Side-chain replacements in a minibinder against a LisH domain-containing protein

The target is a LisH domain-containing protein from Bdelloidea.

Target sequence: MSFTSDEVNYLIYRYLSESGFVHSAYLFGLESHIAHTSINGNIVPPGALLSLIQKGLYYTEAELSIGDVSFNRCRSMLYAENIS

Starting minibinder: MSKKEIREQRAQTKSEFITIGLKVFRDYLKNGDFKDKEDVKYYLDLAKADYKENKEFAKNSKSKKVKKLLKELKKVVKLLEKKYKEAN

Co-folded model of the target and the binder:
Amino acid sequence: MSFTSDEVNYLIYRYLSESGFVHSAYLFGLESHIAHTSINGNIVPPGALLSLIQKGLYYTEAELSIGDVSFNRCRSMLYAENIS
Amino acid sequence: MSKKEIREQRAQTKSEFITIGLKVFRDYLKNGDFKDKEDVKYYLDLAKADYKENKEFAKNSKSKKVKKLLKELKKVVKLLEKKYKEAN
Repeated sequence: MSFTSDEVNYLIYRYLSESGFVHSAYLFGLESHIAHTSINGNIVPPGALLSLIQKGLYYTEAELSIGDVSFNRCRSMLYAENIS
Repeated sequence: MSKKEIREQRAQTKSEFITIGLKVFRDYLKNGDFKDKEDVKYYLDLAKADYKENKEFAKNSKSKKVKKLLKELKKVVKLLEKKYKEAN
């Protein structure tokens, strides 16, 4: 699953606008052609970019924690002599 | 998705972008230095381009929000024109 550039640009545009970076939002909107996007902005909640980033951080943290535990368990199982 | 549904979604995004542009132009009108005629021209040209594009869009739109925002944008264009004429 991957985002299109229009989808990413809309999230950035909304972040800039909602954060009060109005000049940045305007110029980015001009350069990214935000007014011509087919993105349905009505379904994009406030803070969507930050929420996605936060979820990404949680997922990454969970992967590292699971990986550490899974690695130790897999290491034990892979060494038949260590199956106690 | 129908042509009508696409146009309505575009009307919402258009409204959002007009609103952002108005904030930029009004901030410039409040806080800008109008001694630099080229700087005033830059903002005036942006406002005129936004007005022209959205006026063309509005011919095929029933959005009251877009039409209201266009009136506000036209007022901003007139104010920027005045500042441009007053600049050196």

All structures and binding effects described here are computed, not measured.

1. E53S, in the binder's second helix, gives a predicted loss against the starting design, which remains the reference. Glu53 hydrogen-bonds to the target's His36, and with serine the binder cannot be placed reliably. Serine is probably too short to reach that histidine.

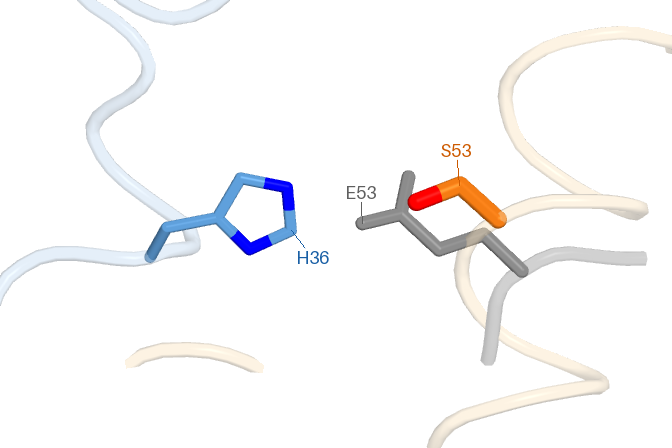
E53S near target His36, with the old side chain gray, the new one orange and target residues blue. The close-ups each come from a single predicted structure, whose polar contacts are dashed; the text goes by what most predictions agree on, which may be fewer bonds.

2. E16L+V24L, both in the first helix, makes the modelled interaction much weaker. In the reference, Glu16 hydrogen-bonds to target Tyr10, while Val24 nestles against target Val22, His23 and Tyr26. The candidate has no dependable binding geometry. A lost hydrogen bond or crowding at position 24 could be responsible.

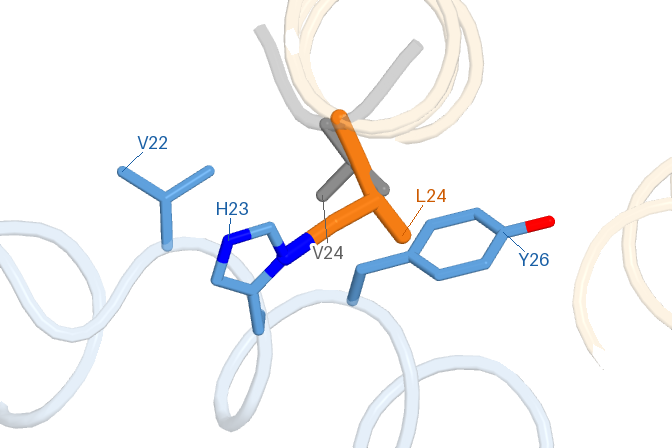
V24L beside target Val22, His23 and Tyr26.

3. D50I, in the second helix, brings a large predicted loss. Asp50 lies against target Tyr26 and hydrogen-bonds to it. Isoleucine's side chain cannot form that bond, which may explain why the binder's position becomes uncertain.

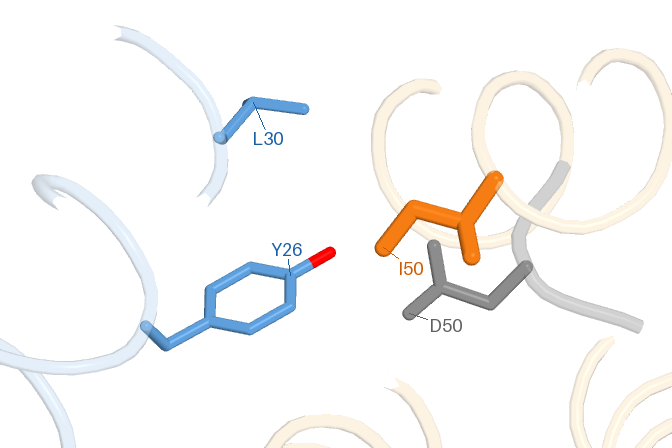
D50I with target Tyr26 and Leu30.

4. E16I is predicted to be harmful. Isoleucine touches target Tyr13 but gives up Glu16's hydrogen bond to target Tyr10 and its backbone hydrogen bond with Tyr13. The neighboring binder residue, Phe17, trades target Tyr13 and Ile34 for Ala35. Hydrophobicity alone appears insufficient at position 16.

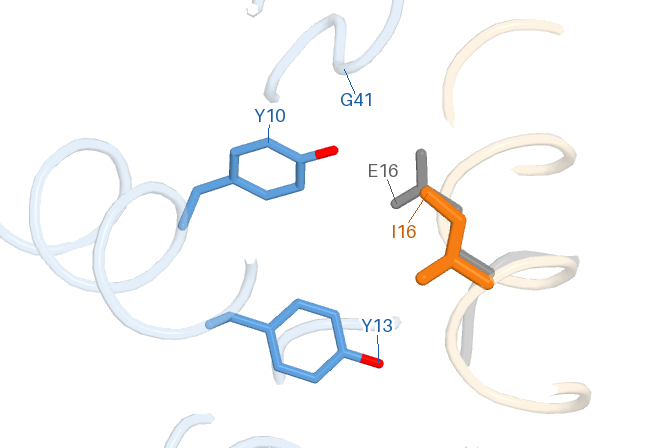
E16I among target Tyr10, Tyr13 and Gly41.

5. Q9N, in the first helix, yields a large predicted gain and becomes the reference. Gln9 simply rests against Asn40 in a target loop, whereas Asn9 contacts Ser38, Ile39 and Asn40 there and hydrogen-bonds to the Ser38 backbone. Binder Thr13 also gains a bond to the backbone of target Thr37, although binder Gln12 and Phe17 lose some contact. An amide one carbon shorter seems to let the helix settle against the loop.

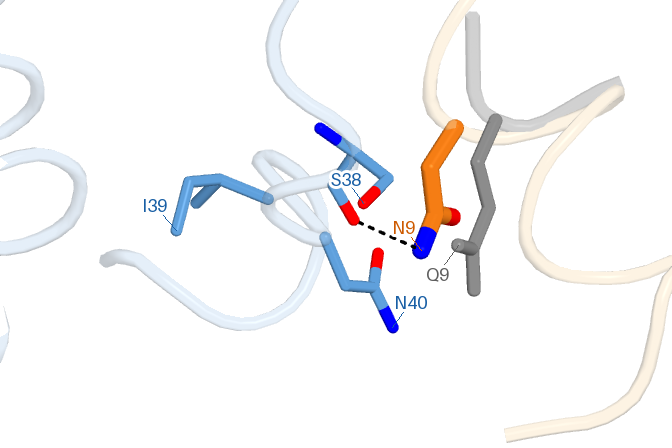
Q9N alongside target Ser38, Ile39 and Asn40.

6. With R10I+E53L, one replacement in each helix, the modelled interaction gets much weaker. Both original residues hydrogen-bond to target His36, Arg10 to its backbone. Neither hydrocarbon side chain can do so, and no trustworthy complex emerges. The result fits the loss with E53S, but position 10's share is unknown.

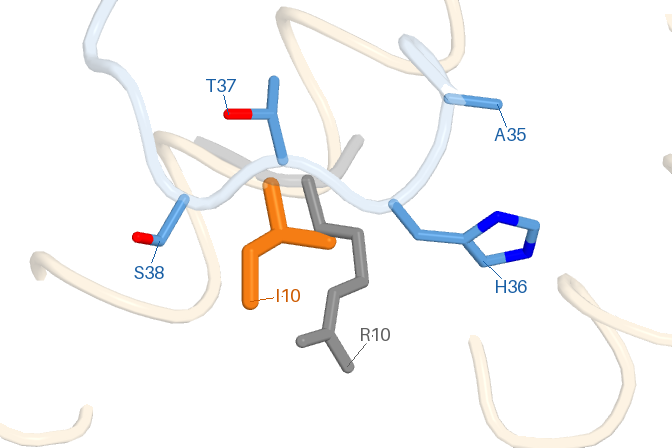
R10I near target Ala35, His36, Thr37 and Ser38.

7. K14M+V24A, in the first helix, is predicted to be very harmful. Met14 touches target Ala35, as lysine does. Ala24 keeps target His23 but no longer reaches Val22 or Tyr26. The lost nonpolar contact makes V24A the likelier cause, though it is not tested alone.

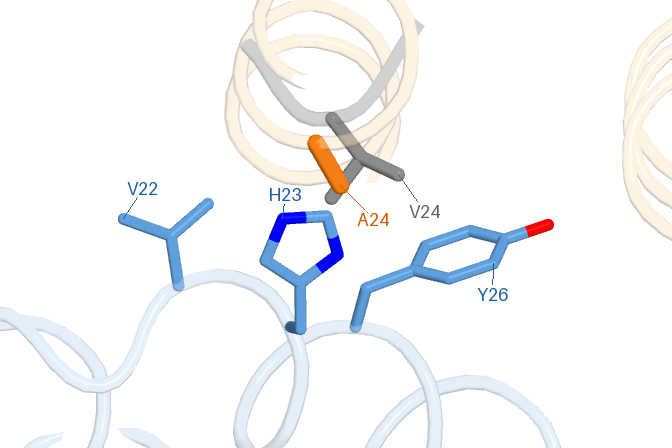
V24A facing target Val22, His23 and Tyr26.

8. I6E+E16M, in the first helix, produces a predicted gain, and both replacements join Q9N in the reference. Position 6 touches target Ser38 before and after. Met16 forgoes glutamate's hydrogen bonds and lies along target Tyr10, Tyr13 and Arg14. Its long, flexible chain plausibly fits the two aromatic rings better than branched isoleucine, although Glu6 may also contribute.

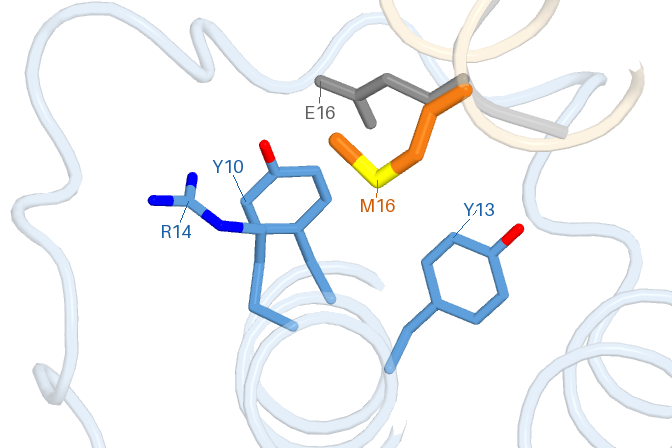
E16M with target Tyr10, Tyr13 and Arg14.

9. For Q12T+T13L, in the first helix, the result is a large predicted loss. Gln12 in the reference touches target Gly41 and hydrogen-bonds to Asn42, while Thr13 touches target Tyr10 and bonds to the Thr37 backbone. The candidate's placement is unresolved. Threonine may be too short at position 12, and leucine lacks a side-chain donor at 13.

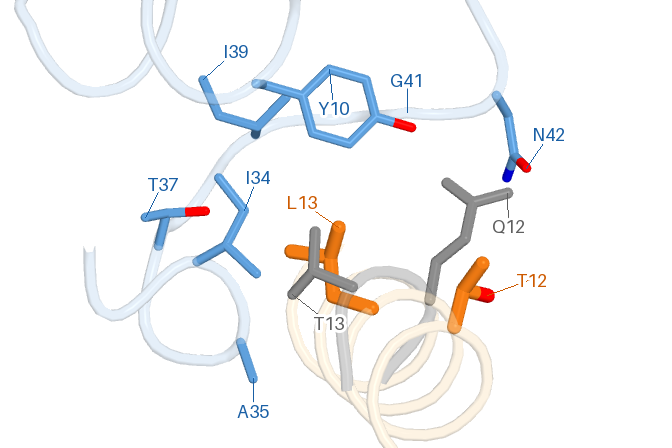
Q12T+T13L amid target residues including Tyr10, Thr37, Gly41 and Asn42.

10. R10E+T13N strengthens the modelled interaction, and both replacements are carried into the reference. Arg10 by now only grazes the target from Ala35 to Ser38, whereas Glu10 sits against target His36. Asn13 keeps threonine's hydrogen bond to the target's Thr37 backbone and adds bonds to the Thr37 side chain and Ile39 backbone. An amide both donates and accepts hydrogen bonds, which probably suits this loop, but the two replacements are not separated. Binder Met16 loses touch with target Arg14.

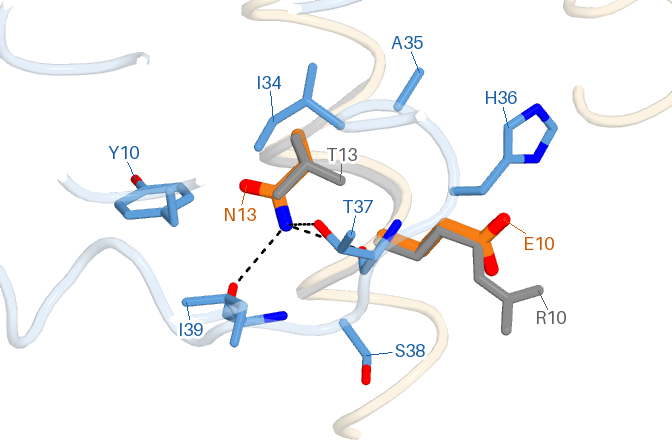
R10E+T13N near target residues including His36, Thr37 and Ile39.

11. K23A+Y42W is predicted to be harmless but no help, so the reference stays. In the first helix, Ala23 retains little of lysine's contact with target Val22. In the second, Trp42 leans on target Leu27, which tyrosine only brushes. Binder Asp27 loses its hydrogen bond to target His23. These changes may cancel, or each may matter little.

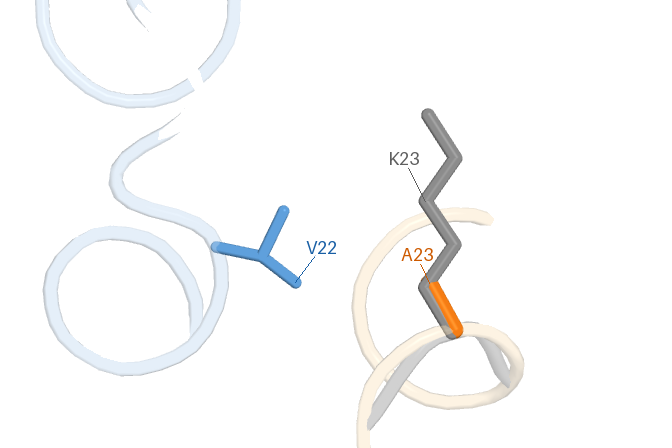
K23A next to target Val22.

12. N9Q+N13Y leaves the modelled interaction far weaker. It removes both asparagines that hydrogen-bond to the target backbone from Thr37 to Ile39, and no reliable bound arrangement is found. N9Q reverses an earlier large predicted gain, so the harm from the bulky tyrosine, if any, cannot be judged.

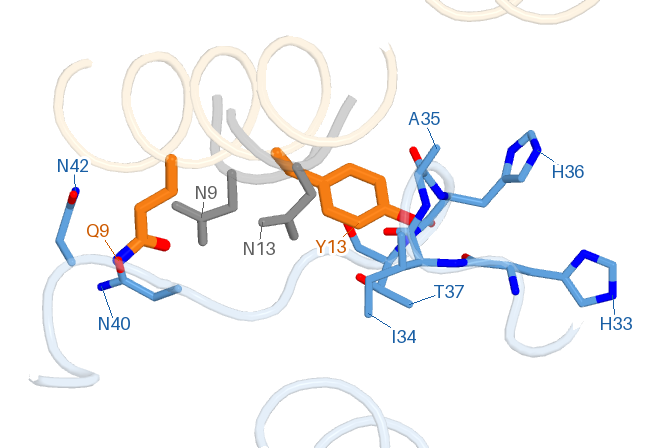
N9Q+N13Y laid onto the reference's pose, near target residues including His36, Thr37 and Asn40.

13. E6I+F17Q, in the first helix, causes a large predicted loss. Phe17 spans target Tyr26, Gly29, Leu30, Ile34 and Ala35, of which glutamine keeps only Ala35. Ile6 retains just a glancing contact with target Ser38, and binder Lys14 loses its bond to the Ala35 backbone. Taking an aromatic ring off this nonpolar patch is the likeliest cause, though E6I may share the blame.

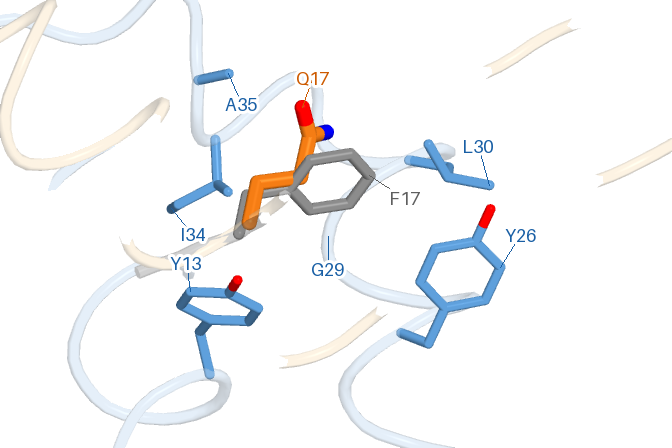
F17Q among target Tyr13, Tyr26, Gly29, Leu30, Ile34 and Ala35.

14. E6I+M16I is predicted to be harmful. Position 6 still meets target Ser38, but Ile16 touches only target Tyr13, where methionine also reaches Tyr10. Binder Phe17 loses target Ile34. Both losses echo candidate 4, suggesting that isoleucine is poorly shaped for this site.

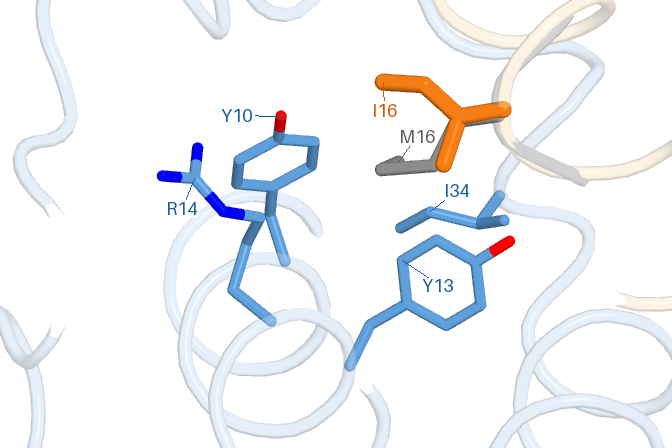
M16I beside target Tyr10, Tyr13, Arg14 and Ile34.

15. K23R+D50L weakens the modelled interaction. Arginine preserves lysine's contact with target Val22, and Leu50 still touches target Tyr26, but without aspartate's hydrogen bond. Several first-helix contacts also shift. Together with D50I, this suggests that Tyr26 favors a polar partner here.

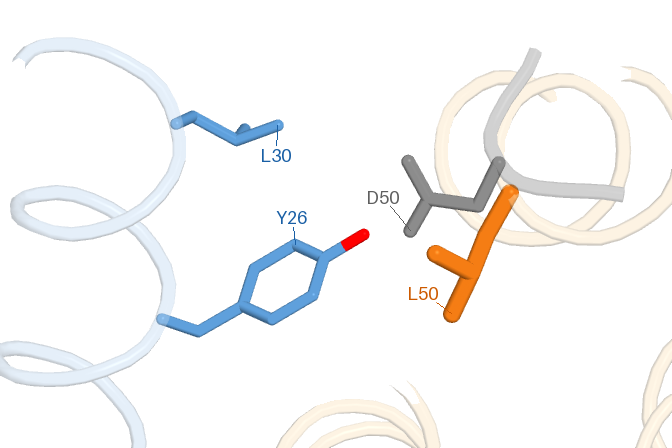
D50L near target Tyr26 and Leu30.

16. E10Y is predicted to be neutral and is not kept. Glutamate touches target His36, and tyrosine extends that contact to Thr37 and Ser38. The contacts do not explain why the wider footprint brings no benefit.

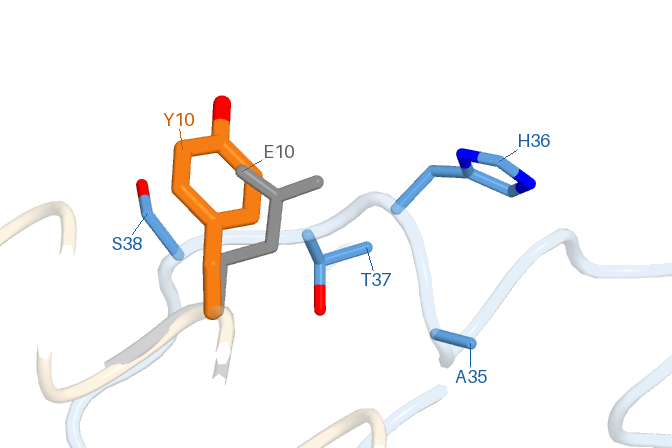
E10Y alongside target Ala35, His36, Thr37 and Ser38.

The best design overall is candidate 10, carrying I6E+Q9N+R10E+T13N+E16M. It shows a large predicted gain over the start, and its interface is modelled with confidence.

Final sequence: MSKKEERENEAQNKSMFITIGLKVFRDYLKNGDFKDKEDVKYYLDLAKADYKENKEFAKNSKSKKVKKLLKELKKVVKLLEKKYKEAN

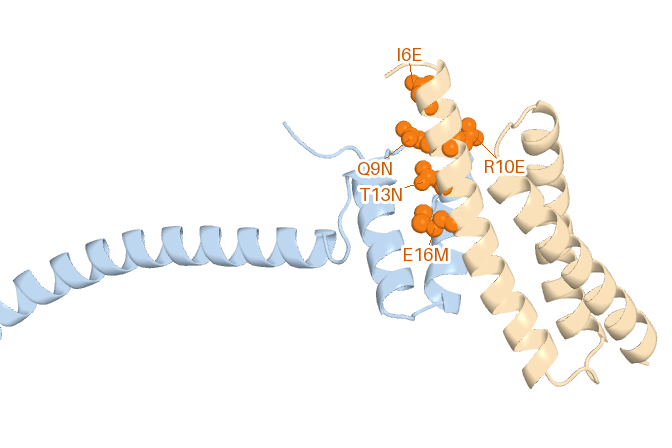
The final complex, with the target pale blue, the binder pale orange and the side chains that differ from the start as orange spheres.

The predictions favor a binder whose first helix offers short amides to the target's loop from Thr37 to Asn40. Binder Asn9 has the clearest support, Asn13 appears in a helpful pair, and Gln12 adds a hydrogen bond to nearby target Asn42. Against the target's helices, they favor nonpolar side chains of particular shapes: flexible Met16 for target Tyr10 and Tyr13, aromatic Phe17 for the patch from Tyr26 to Ala35, and valine at 24. Binder Ile20 also contacts this surface but is untested. On the second helix, they favor keeping Asp50 and Glu53 as hydrogen-bond partners for target Tyr26 and His36.

Binder positions 10, 23 and 42 appear more tolerant. The predictions argue against trading the hydrogen-bonding side chains at 13, 50 and 53 for hydrocarbons, placing isoleucine at 16, removing the ring at 17 or resizing Val24, although several of these warnings rest on paired replacements.